# A nanobody against the helical face of an LprI domain protein

The surface that this nanobody covered was a helical face of a lysozyme inhibitor LprI N-terminal domain-containing protein from Bacteria candidate phyla. It mixed acidic and basic side chains with glycines, leucines and aromatic rings. Every structure and binding outcome described here was computed rather than measured.

Target sequence, possibly a single domain: MGWWALPLVLVGFWGITQLDLDCAHKSRSRAQLDRILLAEIETAEDFAQAALGEALGGCLKGADPERCRTETRQRFGTAWTKQKAQIEEKYRRILEEFEVRCRASLT

Starting nanobody: QVQLQESGGGLVQPGGSLRLSCAASGSSISGYFMGWYRQAPGKQRELVAAISSSGRAIYADSVKGRFTISRDNAKNTVYLQMNSLKPEDTAVYYCTALDFRRLEIYWGQGTQVTVSS

Folding the sequences together gives this model.
Amino acid sequence: MGWWALPLVLVGFWGITQLDLDCAHKSRSRAQLDRILLAEIETAEDFAQAALGEALGGCLKGADPERCRTETRQRFGTAWTKQKAQIEEKYRRILEEFEVRCRASLT
Amino acid sequence: QVQLQESGGGLVQPGGSLRLSCAASGSSISGYFMGWYRQAPGKQRELVAAISSSGRAIYADSVKGRFTISRDNAKNTVYLQMNSLKPEDTAVYYCTALDFRRLEIYWGQGTQVTVSS
């Protein structure tokens, strides 16, 4: 099994503990969410870079190292763009739900 | 292009310590994801430790608590402090620099670490 299984436990705990959105303090709640988003992207990027390094290193032993590297870069670039977008969309949705909840409280 | 040169390998008894250095030239490492890989005879090359440009470190489970990666951007150098060494740590250790913008990885030539009585 791979080392890719480790980050989920830590990120989940941290996110649950830190995500305390408060309609009375919308500006602070938005700032907290932005910090959590940035931290999740930075963590995902660190693991993505380690995974890319391992995959490119694996190409050294292959029959066609240059093709392996080219294909690895292409697949990685697509996957990372998608993963980053998914993280950003998750936090956009959380913020939107927070703002809807806060607006409903005032009505 | 960045060129990487490892040093500090050698023969050490079990329980001993070594500090590997990786000197970079041709480019600053300040924006690079830097790493250490190792390859034992007959085994695949594996990640040992990596450190992001902001200083966040990742370790393989087999070395956590024993190895410490650090970077000194002013000296253009990355270090791997290896404590409590075991025979299983015997390998050629390679320094890497990952250019995330170009999706390119650069390798040093490697330094031999041998842990044996």
């Amino acid at each position: 099994m791979g080392w890719w299984a480790l980050p989920l436990v830590l990120v989940g705990f941290w996110g649950i503990t830190q995500l305390d959105l408060d309609c009375a303090h919308k500006s602070r709640s938005r700032a907290q969410l932005d910090r959590i988003l940035l931290a999740e992207i930075e963590t995902a990027e660190d693991f993505a870079q380690a995974a890319l390094g391992e995959a490119l290193g694996g190409c050294l032993k292959g029959a066609d190292p240059e093709r392996c590297r080219t294909e690895t870069r292409q697949r990685f670039g697509t996957a990372w763009t998608k993963q980053k977008a998914q993280i950003e969309e998750k936090y956009r949705r959380i913020l939107e739900e927070f703002e809807v909840r806060c607006r409903a409280s005032l009505t | 292009q960045v060129q990487l040169q490892e040093s500090g390998g050698g023969l050490v008894q079990p329980g001993g310590s070594l500090r590997l250095s990786c000197a970079a030239s041709g480019s600053s490492i300040s924006g690079y994801f830097m790493g250490w890989y190792r390859q034992a005879p007959g085994k695949q090359r594996e990640l040992v430790a990596a450190i992001s440009s902001s200083g966040r470190a990742i370790y393989a489970d087999s070395v956590k608590g024993r190895f410490t990666i650090s970077r000194d951007n002013a000296k253009n150098t990355v270090y791997l402090q290896m404590n409590s060494l075991k025979p299983e740590d015997t390998a050629v250790y390679y320094c890497t620099a990952l250019d995330f913008r170009r999706l390119e990885i650069y390798w040093g030539q490697g330094t031999q670490v041998t842990v044996s009585s």

Residues were numbered sequentially along each chain, without an antibody numbering scheme. In each round a script mutated the working design, the best so far, and the variant was compared with it. The starting nanobody had no reliably predicted placement on the target.

## The binder's CDR loops

Round 1 put lysine in place of Phe33 in CDR1 and valine in place of Leu103 in CDR3. The variant ranked worse and was dropped. Neither it nor the start docked convincingly, so there were no contacts to explain the difference.

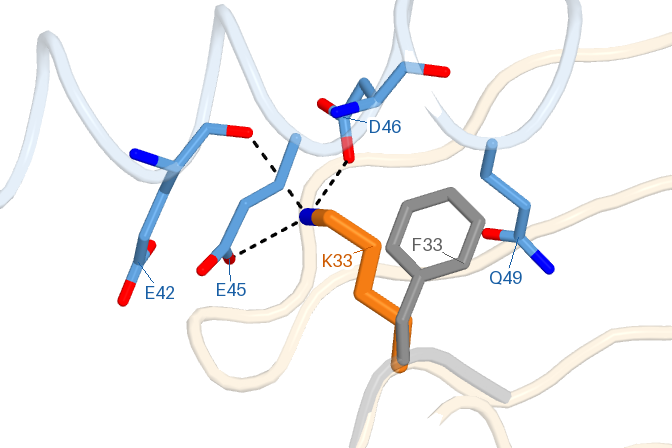
Lysine in place of Phe33 near target Glu42, Glu45, Asp46 and Gln49, with the old binder laid onto the new pose (old side chain gray, new orange, target residues blue). Throughout, dashed lines are the polar contacts of just the one model drawn; some don't hold up in repeat predictions, and the text doesn't count them.

With arginine in place of Leu98 and isoleucine in place of Leu103, both in CDR3, round 2 came out behind in the prediction. Placement remained uncertain, leaving the cause unknown, and the start was retained.

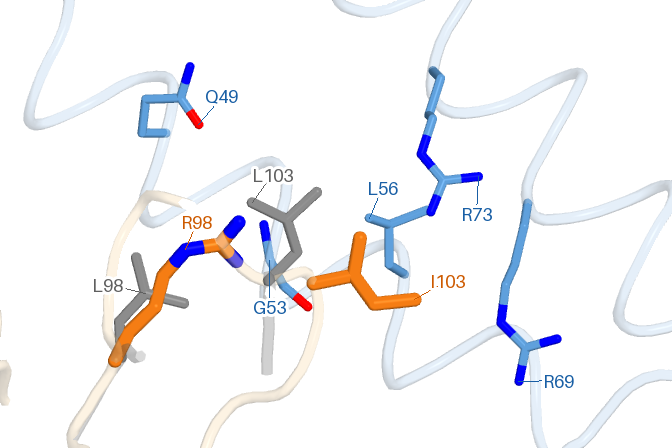
Arg98 and Ile103 near target Gln49, Gly53, Leu56, Arg69 and Arg73, with the old binder laid onto the new pose.

Round 3 tried valine in place of Phe33 and aspartate in place of Ser52 in CDR2, and was predicted to bind worse. Again no dependable interface offered a reason, and neither mutation was kept.

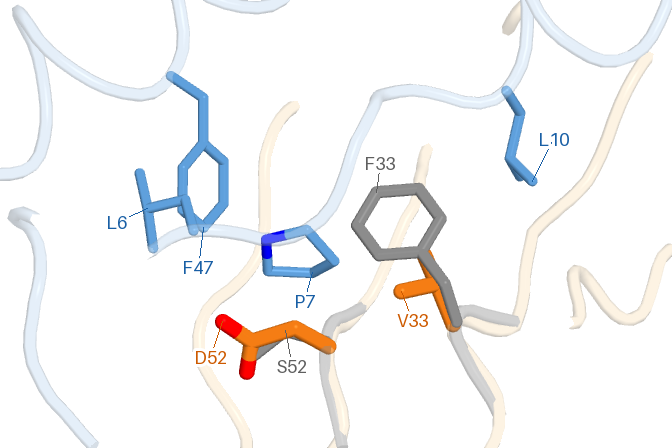
Val33 and Asp52 near target Leu6, Pro7, Leu10 and Phe47, with the old binder laid onto the new pose.

Alanine in place of Ser52 and asparagine in place of Ser53 made round 4 rank far better, and this became the working design. The nanobody now had a credible pose, with Ala52 resting against the target's Asp46 and Asn53 making no consistent contact. A small nonpolar side chain may have suited this close approach, or the pair may have reshaped CDR2; their contributions could not be separated.

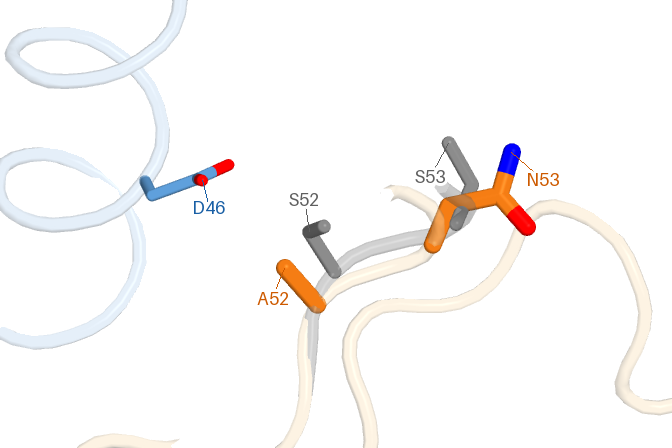
Ala52 and Asn53, the replacements for two serines, with target Asp46.

## Around the target's Glu42, Asp46 and Gln49

Round 5 placed tyrosine in place of Phe33 and leucine in place of Phe100 in CDR3. By the model it was far less likely to bind, and it was discarded. Phe33 had lain against the target's Asp46, Gln49 and Ala50, and Phe100 against Glu45, Gln49, Phe76 and Trp80. The variant had no reliable pose, perhaps because the added hydroxyl fitted poorly or because leucine could not replace a ring among aromatic neighbors.

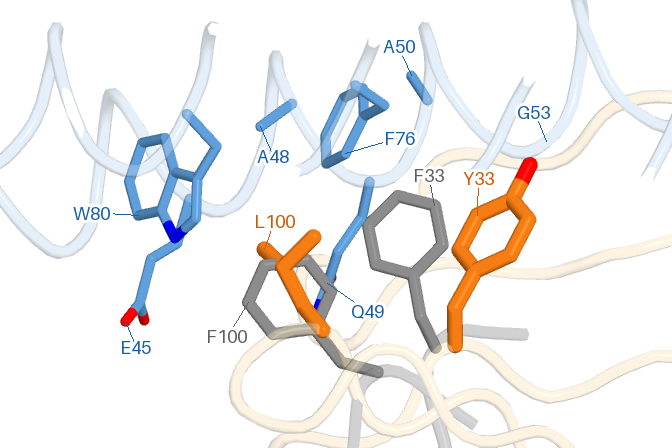
Tyr33 and Leu100 with target Glu45, Gln49, Ala50, Phe76 and Trp80.

In round 6, arginine in place of Ser54 in CDR2 and leucine in place of Arg102 in CDR3 came out ahead in the prediction, and both were carried forward. Ser54 had hydrogen-bonded to the target's Asp46, whereas Arg54 packed against Glu42. Residue 102 only grazed the target's Arg73, before and after. Charge could plausibly explain either mutation, since one brought a positive group toward an acidic patch and the other removed one from beside an arginine.

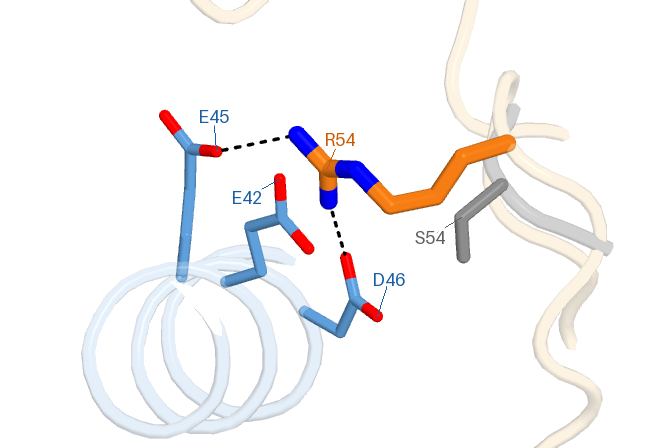
Arginine in place of Ser54, with target Glu42, Glu45 and Asp46.

## CDR3 and CDR2 along the helices

Serine in place of Leu98 and glutamate in place of Leu102 ranked far worse in round 7 and were rejected. Leu98 had covered the target's Gln49 and Leu52, while Leu102 had merely brushed Arg73. The pose became unreliable. Losing the nonpolar bulk at 98 seemed the likelier cause, although the glutamate was not tested alone.

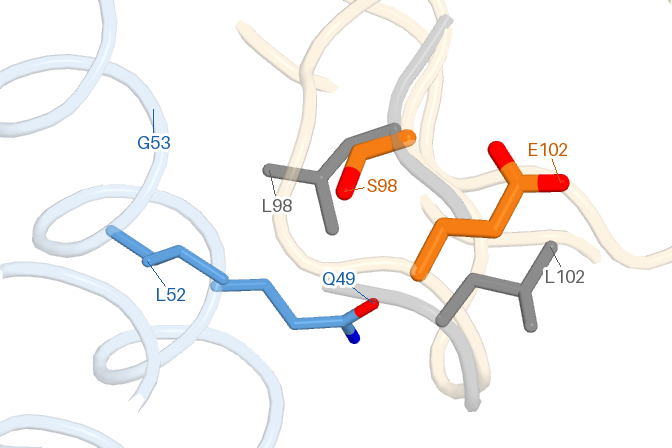
Ser98 and Glu102 laid onto the earlier pose, with target Gln49, Leu52 and Gly53.

Round 8 combined glycine in place of Arg54 with threonine in place of Leu103 and was predicted to bind far worse, so the working design stood. Arg54 had met the target's Glu42. Leu103 had nestled against Leu52, Arg73 and Phe76, with its backbone hydrogen-bonded to Arg73. The variant could not be placed with confidence, possibly because it shortened contacting side chains in both loops at once.

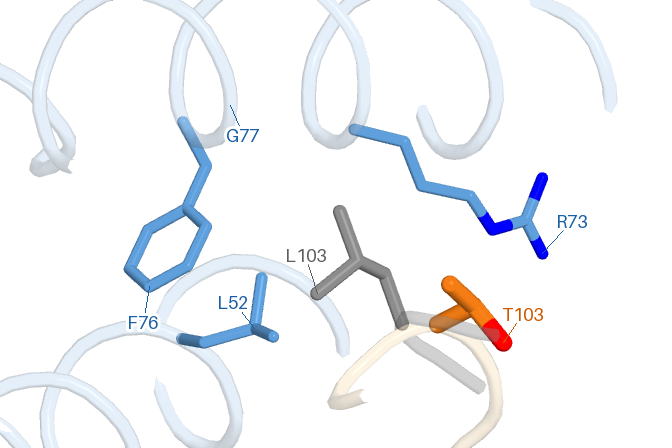
Threonine in place of Leu103, laid onto the earlier pose with target Leu52, Arg73, Phe76 and Gly77.

Glycine in place of Arg54, this time with valine in place of Leu102, left round 9 far behind in the prediction, and it too was set aside. Gly54 lost the contact with the target's Glu42, Val102 lost the faint one with Arg73, and the binder's Arg56 no longer packed against Asp46. Because residue 102 had touched so little, the pattern suggested that glycine had loosened CDR2's hold on the acidic patch.

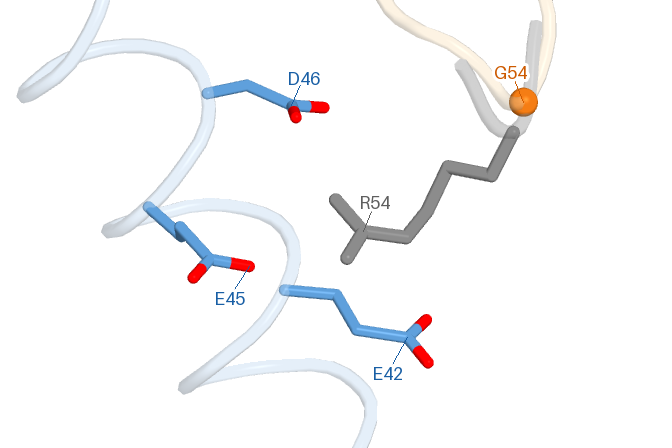
Glycine in place of Arg54, with target Glu42, Glu45 and Asp46.

Round 10 introduced aspartate in place of Arg56 in CDR2 and asparagine in place of Phe100. It ranked far worse and was not adopted. Arg56 had hydrogen-bonded to the target's Thr43 and packed against Thr43 and Asp46, while Phe100 had reached Phe76 and Trp80. No trustworthy pose remained. An acid facing Asp46 and a small polar group facing aromatic rings were both plausible liabilities.

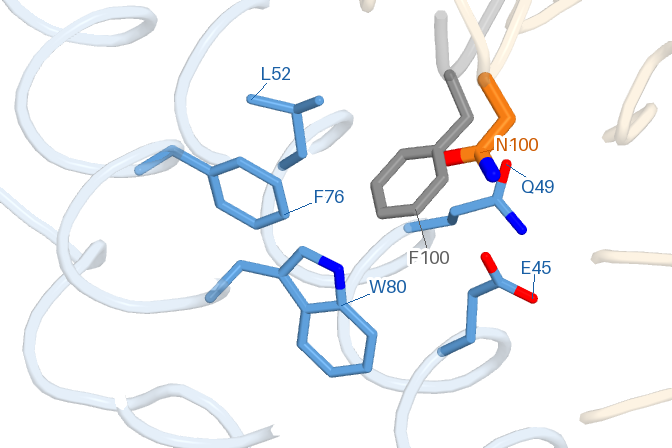
Asparagine in place of Phe100, laid onto the earlier pose with target Glu45, Gln49, Leu52, Phe76 and Trp80.

With asparagine in place of Arg56 and lysine in place of Leu103, round 11 was less likely to bind, by the model, and the working design stayed. Asn56 lost the hydrogen bond to the target's Thr43 and scarcely reached Asp46. Lys103 still lay against Leu52 and Arg73, but lost the Phe76 contact and the backbone hydrogen bond. Its long carbon chain may have partly imitated leucine, at the cost of a positive charge near Arg73.

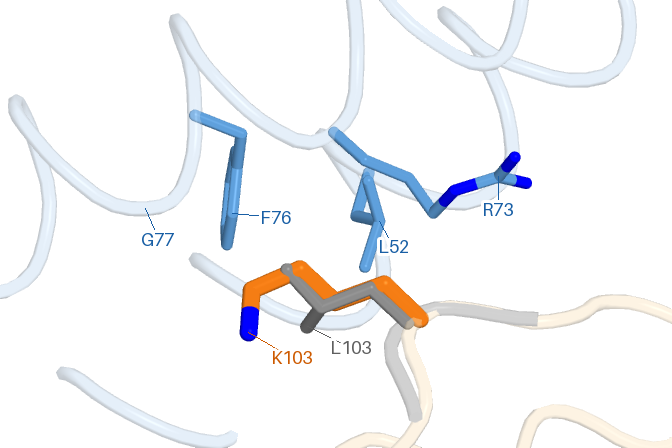
Lysine in place of Leu103, with target Leu52, Arg73, Phe76 and Gly77.

## CDR2 beside the target's Phe47 and acidic patch

Round 12 put glutamate in place of Ala57 and leucine in place of Ile58, both in CDR2. It was predicted to bind better and became the working design. Residue 57 had no stable target contact in either form. Ile58 had touched the target's Asp46 and Phe47, whereas Leu58 touched only Phe47, and the binder's framework Leu47 gained a contact with Ala50. A subtle reseating may have helped, though the contacts did not show which mutation was responsible.

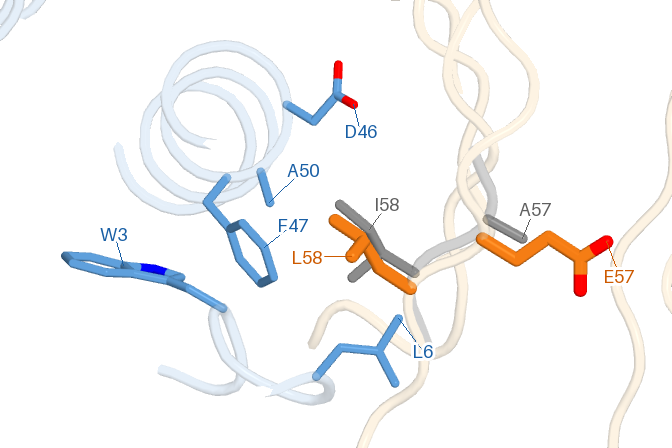
Glu57 and Leu58 with target Trp3, Leu6, Asp46, Phe47 and Ala50.

Valine in place of Ile29 in CDR1 and threonine in place of Arg54 ranked worse in round 13 and were not kept. Residue 29 made no lasting contact either way. In the working design, Arg54 by now formed salt bridges with the target's Glu45 and Asp46 as well as packing against Glu42. Threonine retained only the packing, which suggested that the lost charge pairing mattered.

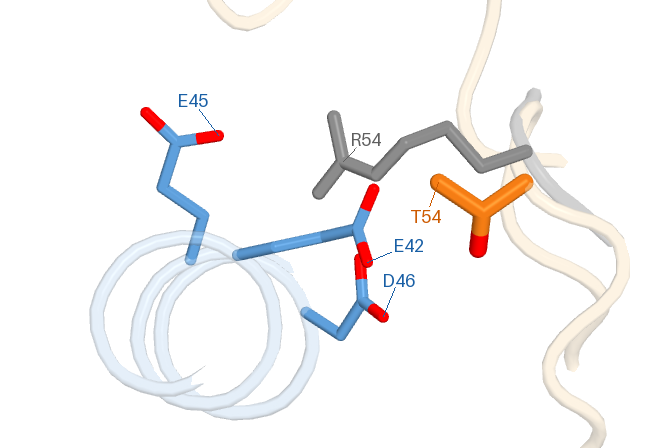
Threonine in place of Arg54, with target Glu42, Glu45 and Asp46.

## CDR1 over the target's Gln49 and Ala50

Round 14, with histidine in place of Phe33 and methionine in place of Phe100, came out far behind in the prediction and was dropped. The two phenylalanines had both packed against the target's Gln49, with Phe100 extending to Phe76 and Trp80. Without them the docking was uncertain. A smaller, polar ring and a flexible chain may have been poor substitutes for flat nonpolar faces.

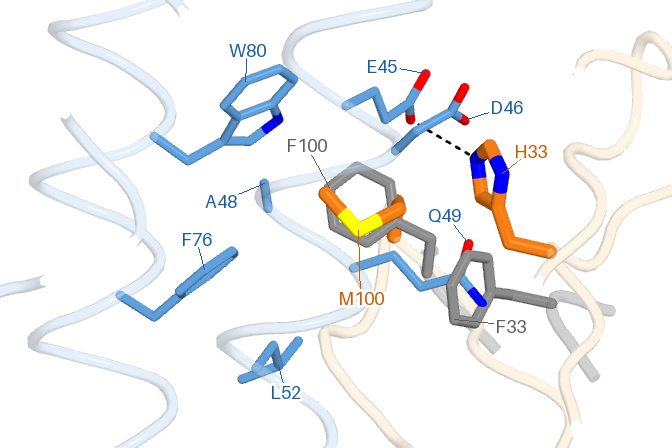
His33 and Met100 with target Glu45, Asp46, Gln49, Phe76 and Trp80.

Glutamine in place of Phe33 and aspartate in place of Ile105 in CDR3 made round 15 far less likely to bind, by the model, and neither was retained. Ile105 had covered the target's Gly53 and Leu56, a spot with little to offer a carboxylate. Phe33's packing over Ala50 was also given up, and either change could have accounted for the loss of a dependable pose.

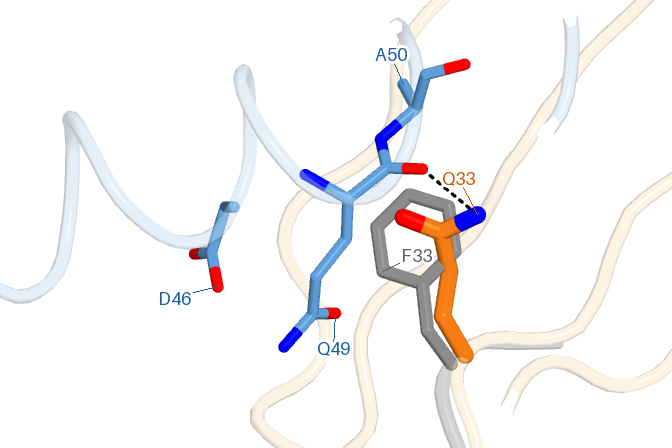
Glutamine in place of Phe33, with target Asp46, Gln49 and Ala50.

Round 16 tried tryptophan in place of Phe33 and serine in place of Ile105. It ranked far worse, had no reliable placement and was discarded. Tryptophan kept an aromatic ring but may have been too large for the space by the target's Asp46, Gln49 and Ala50. Alternatively, serine may have been too small and polar to cover Gly53 and Leu56.

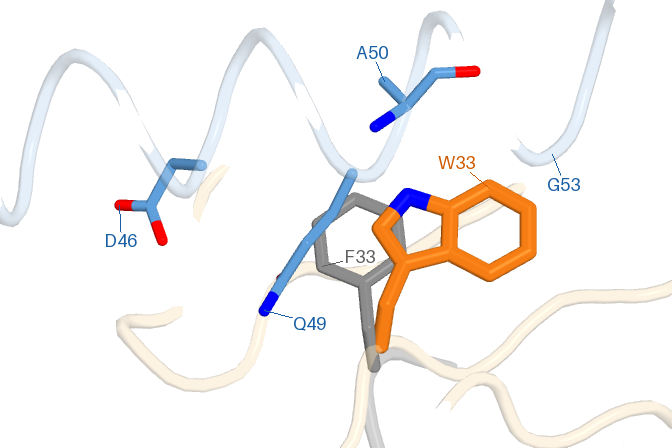
Tryptophan in place of Phe33, with target Asp46, Gln49, Ala50 and Gly53.

In round 17, lysine in place of Phe33 and tyrosine in place of Ala52 were predicted to bind far worse, leaving the working design unchanged. Ala52 had only lightly touched the target's Asp46, which Phe33 also contacted. The variant lacked a convincing pose. Tyrosine may have crowded this spot, and lysine's charge may not have repaid the loss of the ring.

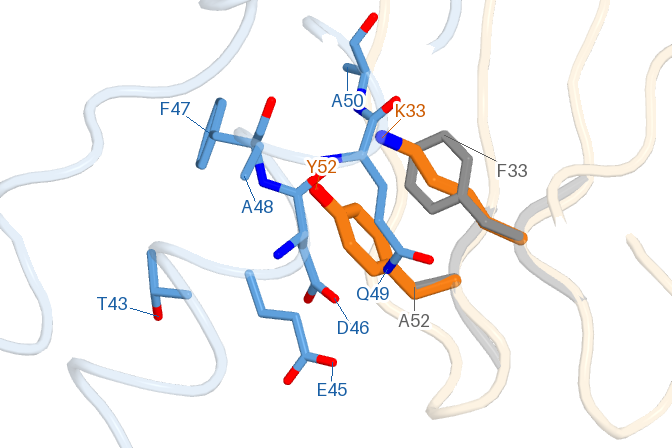
Lys33 and Tyr52 laid onto the earlier pose, with target Thr43, Glu45, Asp46, Phe47, Gln49 and Ala50.

## The whole interface

The best design overall came from round 12. It carried Ala52, Asn53, Arg54, Glu57, Leu58 and Leu102, ranked far better than the start and had a confidently predicted interface.

Final nanobody: QVQLQESGGGLVQPGGSLRLSCAASGSSISGYFMGWYRQAPGKQRELVAAIANRGRELYADSVKGRFTISRDNAKNTVYLQMNSLKPEDTAVYYCTALDFRLLEIYWGQGTQVTVSS

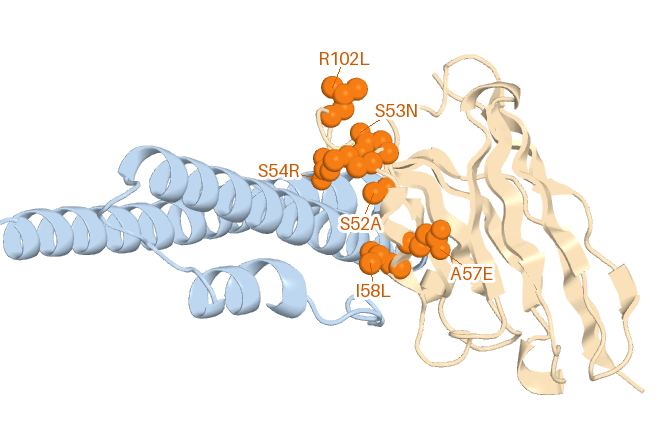
The final complex, with the target pale blue, the binder pale orange and side chains that differ from the start as orange spheres.

The predictions favored long, positive side chains at the target's acidic patch. The binder's Arg54 formed salt bridges with Glu45 and Asp46, while Arg56 paired with Asp46 and hydrogen-bonded to Thr43. Nearby, the favored designs had small Ala52, and Leu58 against the target's Phe47. The opposite charge pairing appeared at the target's Arg73, which met the binder's Glu104.

Across the middle, the model preferred nonpolar packing: binder Phe33 over Gln49 and Ala50, Phe100 against Phe76 and Trp80, Leu98 and Leu103 on Leu52, and Ile105 over Gly53 and Leu56. The unmutated framework extended the interface. Its Tyr37 hydrogen-bonded to the backbone of target Gly53 and Glu54, Leu47 lay on Ala50 and Glu54, and Gln44, Arg45 and Trp107 covered the Gly57, Leu60 and Lys61 region.

Mutations always came in pairs, so each preference remained an inference. With that caveat, the predictions argued against replacing either phenylalanine, putting small or polar residues at 98, 103 or 105, adding bulk or an acid at 52, and trading Arg54 or Arg56 for anything short or acidic.